The target is a bacterial NYN domain-containing protein: MKRLNVYIDGFNLYFGMVNSGLSSCKWLDVQSLAMNIKSDSHILNETKYFTSRISNNPDKQKRQNIYLEALQTTSISIMYGQFRNQPMKCTQCSYFWYDSKEKMTDVNIATSMMTDAFTDNFDVAFLISGDSDLVPPVAAIRSLFPQKEIWVVLPPGRESNALKKVASGSFVLGKKKLQQSQLPNEVTSKYGMVLKKPPSWC

The starting binder is a nanobody, numbered sequentially along its chain: QVQLVESGGGLVQPGGRLRLSCAASGFPSSRLVMQWYRQSPGTERELVAAIASNGKATDYGDSVKGRFTISRDNAKTTVYLEMNSLKPEDTATYYCSALRRAQSYWGRGTQVTVSS

A model of the two together, with the target as the first chain:
Amino acid sequence: MKRLNVYIDGFNLYFGMVNSGLSSCKWLDVQSLAMNIKSDSHILNETKYFTSRISNNPDKQKRQNIYLEALQTTSISIMYGQFRNQPMKCTQCSYFWYDSKEKMTDVNIATSMMTDAFTDNFDVAFLISGDSDLVPPVAAIRSLFPQKEIWVVLPPGRESNALKKVASGSFVLGKKKLQQSQLPNEVTSKYGMVLKKPPSWC
Amino acid sequence: QVQLVESGGGLVQPGGRLRLSCAASGFPSSRLVMQWYRQSPGTERELVAAIASNGKATDYGDSVKGRFTISRDNAKTTVYLEMNSLKPEDTATYYCSALRRAQSYWGRGTQVTVSS
């Protein structure tokens, strides 16, 4: 039996589902997903969900807040990055605006995986992401801790040959596993409030 | 060197309750995935419950879901199994187990007997 930690790149997984025609699976219980994709030789330890709070669209922010609050009723750890406003300028007109860009999610994933490896908190890690910017931490852990396994679990439509080459193994998340890992339509928060699946996520 | 000592087993009537305890020593408990297994004579050991090192994630065998609760107190280096609505089929030796580096460490076990 091996200790399993699961590290989830929240936006990479979300857009993988949306862009692959699996938008109906967005109300995802990532703790159940981790349990459903592990092997019988694994004992699930920590599941860490890496995301950033949406700040530039009130309707999307509202839906995200409901989802994150529902996830907090599960056993996962939610790790937040930051959005930073970046000044943007049209090169053909005088229009000026601020664009919110997600920062630090990759750094938080990398730091968390490296910290957990150095402190011996897992034997096997699943990285749920297709982001090739995560190659360095995967390669580093495998070099420094050759007895630890890093498996890359690719969201739908989010392949990365570079990640596959440095990982101990890889597989693609199937539609069936995503469909089997949905939160209930209504979730009672830790404070007794009823959280409802956003209607647009049906 | 992980050492595990179970306690709290005994004889109980059907529908009764028991609380098992497992004291762990010899390694920081905050880095151990802890488990309860059980075994009846002539059967293989089966997983009853597991708990993550931080105490958040739990898992249960299908036959005990909703009746048994695993918990841990890392300050006391102790893992608990609350057993409710006990059935004769729950009669077994219960083992505490710690998992580290794909190696399992085992206690000596405690007997639970559910009989009228």

All structures and outcomes described here were computed by a model, and none was measured in an experiment.

## Candidate 1

With R31→T/Q35→W/N54→H/L99→Y, spread over the binder's three CDR loops, predicted affinity fell sharply. In the parent, R31 made a backbone hydrogen bond to target R3, Q35 rested against target I43, and N54 hydrogen-bonded to target E46. Binder L99 lay across target M1, K2, R3 and I43. The candidate could not be placed reliably on the target. Three new rings may have crowded the interface, but no single mutation could be blamed, and all four were discarded.

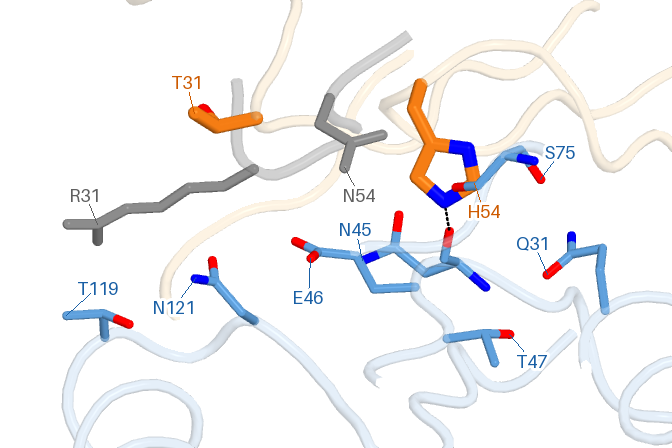
N54→H and R31→T are shown near target N45, E46, T119 and N121, with old side chains in gray, new ones in orange and target residues in blue. Here and below, any dashes link polar atoms that lie close in one sampled model; some don't hold up in repeat predictions, and the text doesn't count them.

## Candidate 2

N54→E, in CDR2, was expected to reduce affinity greatly. The parent's asparagine had packed against target E46 and hydrogen-bonded to it, whereas the candidate had no dependable binding geometry. Glutamate normally cannot donate a hydrogen bond, and its negative charge probably repelled E46. N54 was kept.

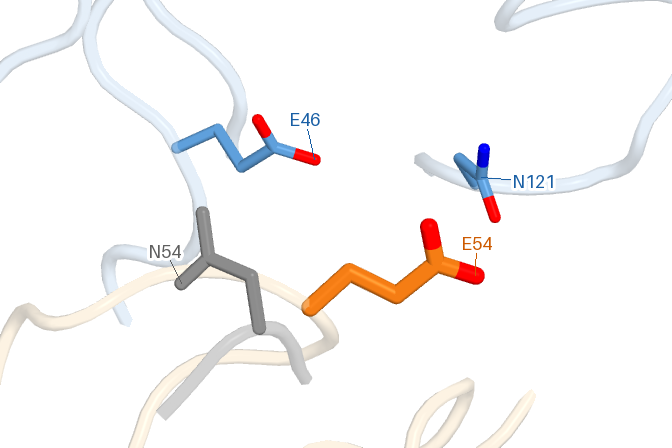
N54→E is shown near target E46 and N121, with the candidate laid onto the parent's pose.

## Candidate 3

Predicted affinity was far lower for A52→R/D59→N, both in CDR2. Binder A52 had sat against target N45, and D59 against M35 in a target helix. No convincing complex emerged for the candidate. A long arginine may not have fitted where a methyl group already met the target, although its effect could not be separated from the loss of charge at position 59. The parent stayed.

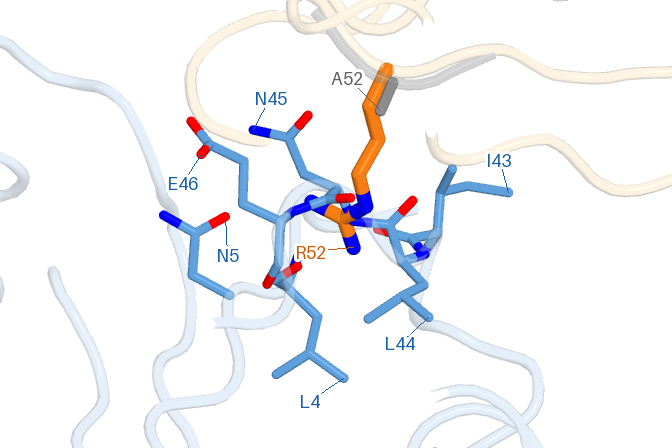
A52→R is shown near target I43, L44, N45 and E46, with the candidate laid onto the parent's pose.

## Candidate 4

A52→I/L99→R, in CDR2 and CDR3, underperformed the parent in silico by a wide margin. The model could not settle on a complex. Isoleucine added bulk beside target N45, while arginine brought a positive charge to the spot where leucine had packed against target K2 and R3. Crowding, repulsion or both could have been responsible, and neither mutation was retained.

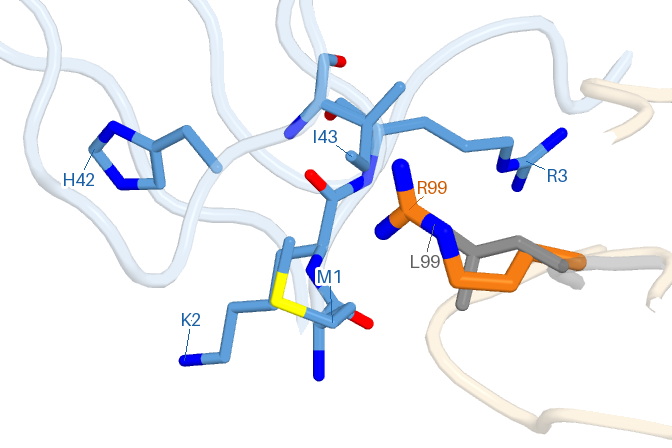
L99→R is shown near target M1, K2, R3 and I43, with the candidate laid onto the parent's pose.

## Candidate 5

The CDR1 mutation R31→N raised predicted affinity. The backbone hydrogen bond to target R3 survived, and the asparagine added hydrogen bonds to target N121 and the backbone of target T119. A short amide, able both to donate and to accept, apparently suited this polar patch at the end of a helix. Removing a positive charge near R3 may also have helped. This candidate became the parent.

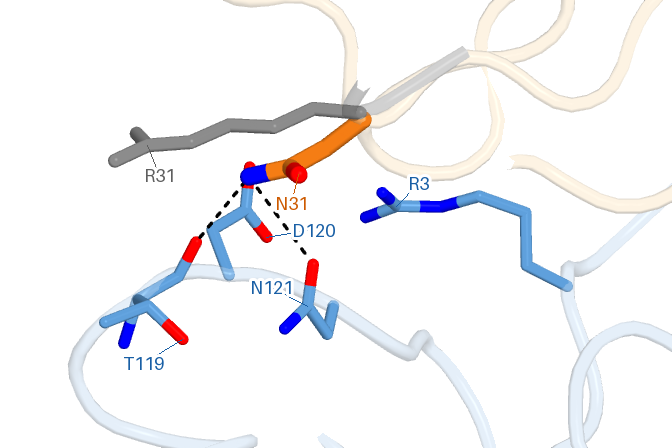
R31→N is shown with target R3, T119, D120 and N121.

## Candidate 6

Predicted affinity decreased with A57→V in CDR2. Alanine had only grazed target Q31, N45 and S75, whereas valine packed against target L44 and N45. Binder K56 also gained a backbone hydrogen bond to target S75. These added contacts did not explain the decline, and the parent kept A57.

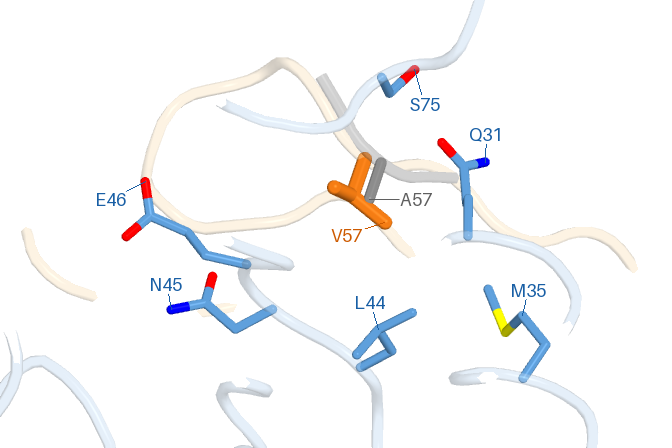
A57→V is shown with target Q31, L44, N45 and S75.

## Candidate 7

A52→G, in CDR2, was expected to enhance affinity. Alanine had pressed against target N45, while glycine only brushed L44 and N45. Binder A57 now packed against target L44, although N54 lost its packing against target E46. Removing the methyl group may have let the loop settle differently along the target, helped by glycine's wider range of backbone angles. G52 was carried forward.

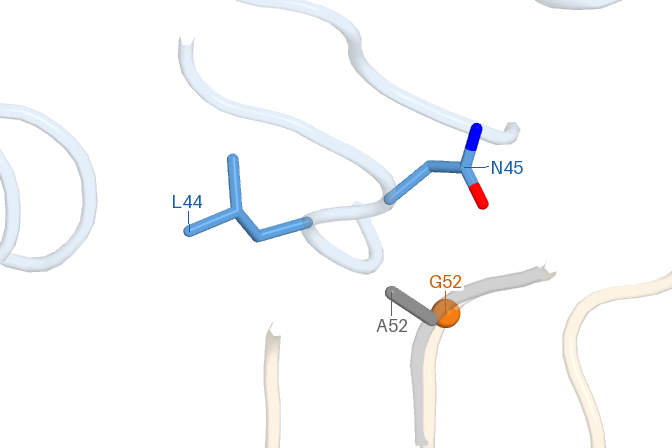
A52→G is shown with target L44 and N45.

## Candidate 8

For V33→I/S53→R/L99→V/R101→T, involving all three CDRs, predicted affinity fell steeply. In the parent, V33 nestled against target R3, I43 and N45, and S53 hydrogen-bonded to N45 through both backbone and side chain. Binder L99 covered the target's first three residues and I43, and R101 formed a salt bridge with target D120.

The candidate had no reliable placement. It had altered two packing residues and removed both a hydroxyl and a salt-bridging side chain, so the cause remained unresolved. The whole set was dropped.

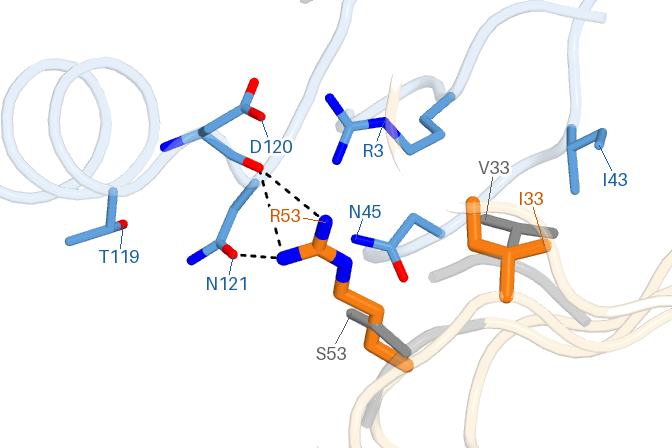
S53→R and V33→I are shown near target R3, I43, N45 and N121.

## Candidate 9

V33→Y alone, in CDR1, gave a much lower predicted affinity. Valine's contacts with target R3, I43 and N45 gave way to an uncertain complex. The space between these residues probably accommodated a compact aliphatic group but not a phenol ring. The parent retained V33.

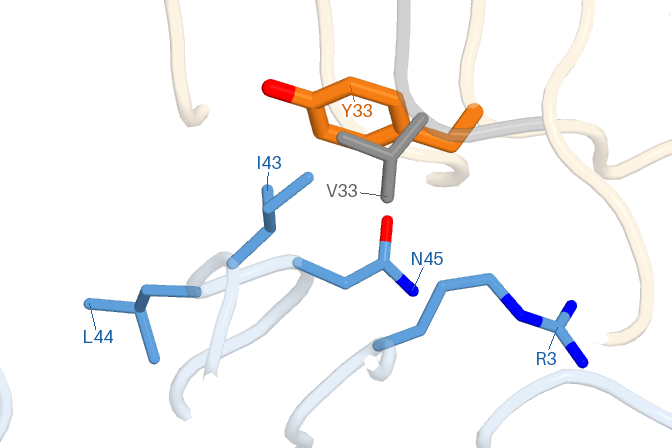
V33→Y is shown with target R3, I43, L44 and N45.

## Candidate 10

A102→S, in CDR3, left predicted affinity essentially unchanged. The parent's alanine made only glancing contact with target M1, K2 and D123, and the serine formed a backbone hydrogen bond to D123. That bond did not require a hydroxyl, since A102 had made it in the starting design. The mutation was not adopted at this step.

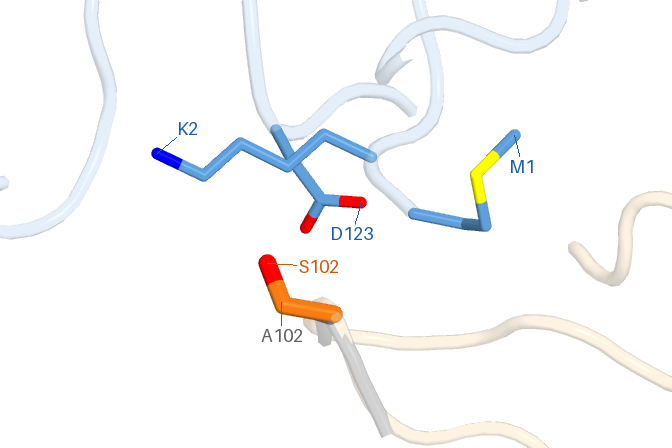
A102→S is shown with target M1, K2 and D123.

## Candidate 11

P28→I/S29→F/A57→V/A102→S outperformed the parent in silico. Binder positions 28 and 29, in CDR1, had no lasting contact with the target before or after, and position 102 still only skimmed target M1, K2 and D123. The visible change was in CDR2. Where A57 had packed against target L44 alone, V57 reached L44, N45 and E46, and binder N54 regained its packing against E46.

A57→V had lowered predicted affinity in candidate 6, when position 52 was still alanine. Glycine there may have made room for the valine, but the CDR1 mutations could also have contributed by reshaping their loop. All four mutations passed into the new parent.

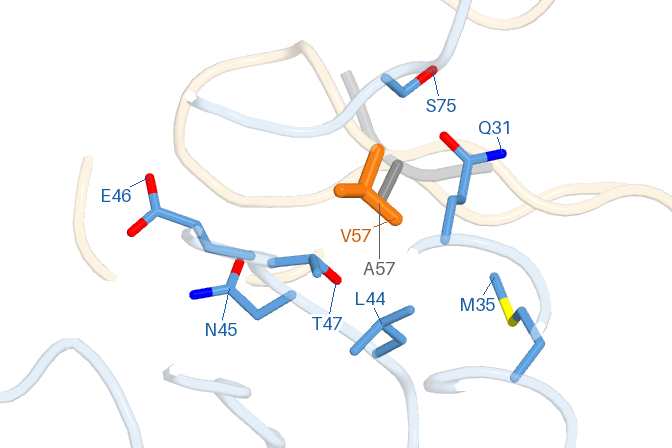
A57→V is shown with target L44, N45 and E46.

## Candidate 12

Predicted affinity fell with V57→S in CDR2. Serine hydrogen-bonded to the backbone of target L44 but gave up valine's packing against L44, N45 and E46. Binder L99 also lost its packing against target K2. In this parent, nonpolar coverage seemed worth more than one hydrogen bond, which has to be paid for by displacing water. V57 stayed.

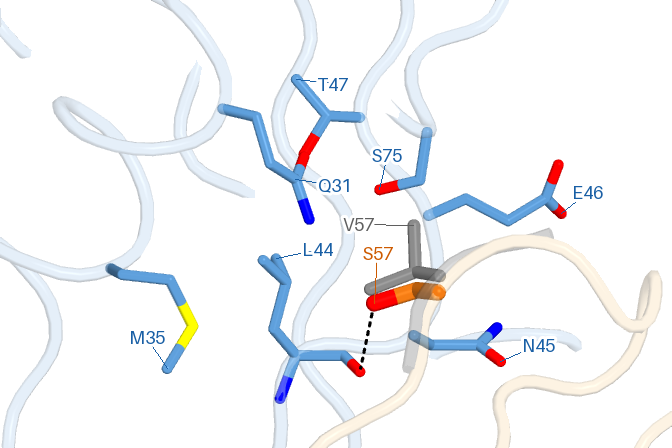
V57→S is shown with target L44, N45 and E46.

## Candidate 13

D59→I/S102→A, in CDR2 and CDR3, was expected to reduce affinity. Aspartate had packed against target M35, whereas isoleucine, despite being hydrophobic, only grazed target I43 and L44. Binder S53 gained a hydrogen bond to target E46, but V57 lost its packing against E46, as did L99 against target K2. Position 102 remained marginal. Because alanine and serine had been interchangeable there in candidate 10, D59→I was the likelier cause. Both mutations were set aside.

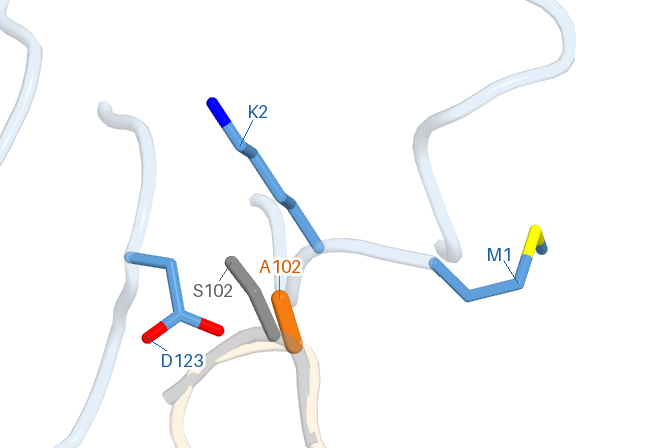
S102→A is shown with target M1, K2 and D123.

## Candidate 14

G52→D, in CDR2, brought a large decrease in predicted affinity. Glycine had made only faint contact with target N45, and with aspartate no credible complex was found. That faint contact evidently did not mean spare room. Aspartate probably crowded the site, and it may also have placed a negative charge too near target E46. G52 remained.

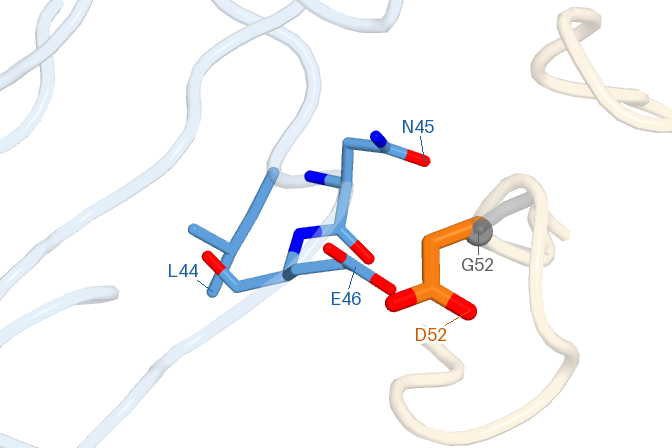
G52→D is shown near target L44, N45 and E46, with the candidate laid onto the parent's pose.

## Candidate 15

Predicted affinity rose with L32→A/N54→T. Binder position 32, in CDR1, had no persistent target contact with either side chain. In CDR2, threonine kept the packing against target E46 but lost asparagine's hydrogen bond, and binder R100 came close to the like-charged target R3. The contacts therefore did not account for the gain, and neither mutation was tested alone. The result did suggest that the hydrogen bond to E46 was dispensable. This candidate became the parent.

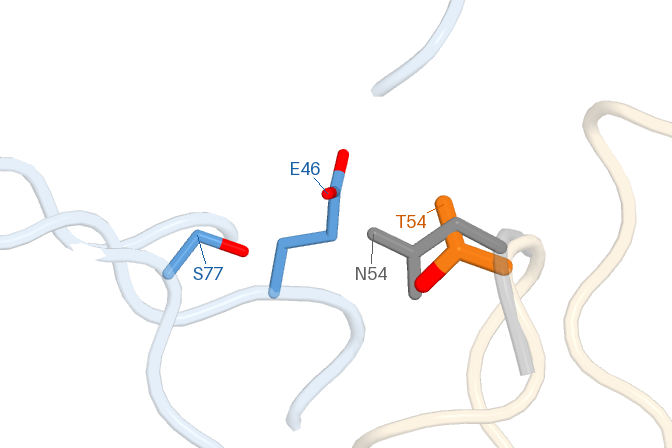
N54→T is shown with target E46 and S77.

## Candidate 16

With Q103→K in CDR3, predicted affinity stayed about level. Neither glutamine nor lysine made a sustained contact with the target, so the added charge presumably had little to act on. The parent was kept.

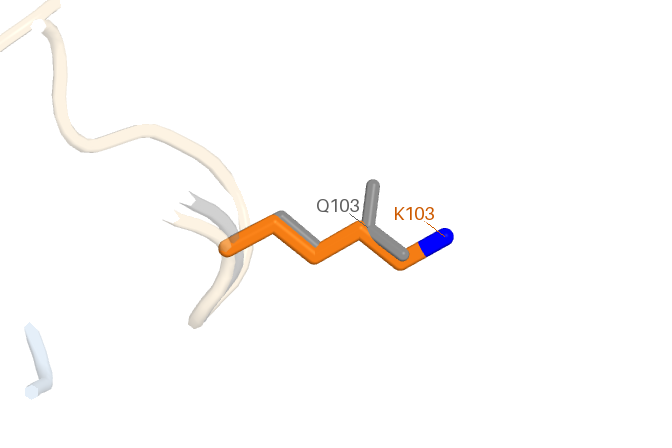
Q103→K is shown, with no target residue close enough to be drawn.

## What the predictions favored

The best design was candidate 15, with a confidently modelled interface and a predicted affinity far above that of the starting nanobody. It carried P28→I/S29→F/R31→N/L32→A/A52→G/N54→T/A57→V/A102→S.

Its sequence was: QVQLVESGGGLVQPGGRLRLSCAASGFIFSNAVMQWYRQSPGTERELVAAIGSTGKVTDYGDSVKGRFTISRDNAKTTVYLEMNSLKPEDTATYYCSALRRSQSYWGRGTQVTVSS

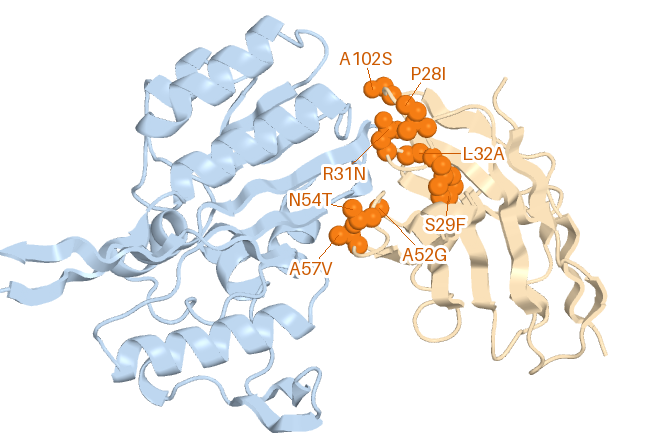
The final complex is shown with the target in pale blue, the binder in pale orange and the side chains that differ from the start as orange spheres.

The predictions favored compact side chains against target R3 and the stretch from I43 to E46. Binder V33, Q35 and L99 converged on I43, with L99 also covering target M1, K2 and R3. In CDR2, the preferred combination was glycine at 52, a hydrogen-bonding serine at 53 facing target N45, and a small neutral residue at 54 beside E46. Valine at 57 was preferred to serine once G52 and the other mutations were present. Binder D59 rested on target M35, while K56 packed against target S75 and hydrogen-bonded to the backbone of I76.

Around target D120, the favored design used polar and basic groups. Binder N31 kept its backbone bond to R3 and, in the final model, bonded to the backbone of D120. Binder R100 and R101 both formed salt bridges with D120, though neither was varied alone. Binder positions 102 and 103 were indifferent to the single mutations tried.

The predictions argued most clearly against tyrosine at binder position 33, acidic residues at 52 and 54, and probably any bulky side chain at 52. Replacing L99 also looked risky, although it was only ever changed alongside other residues.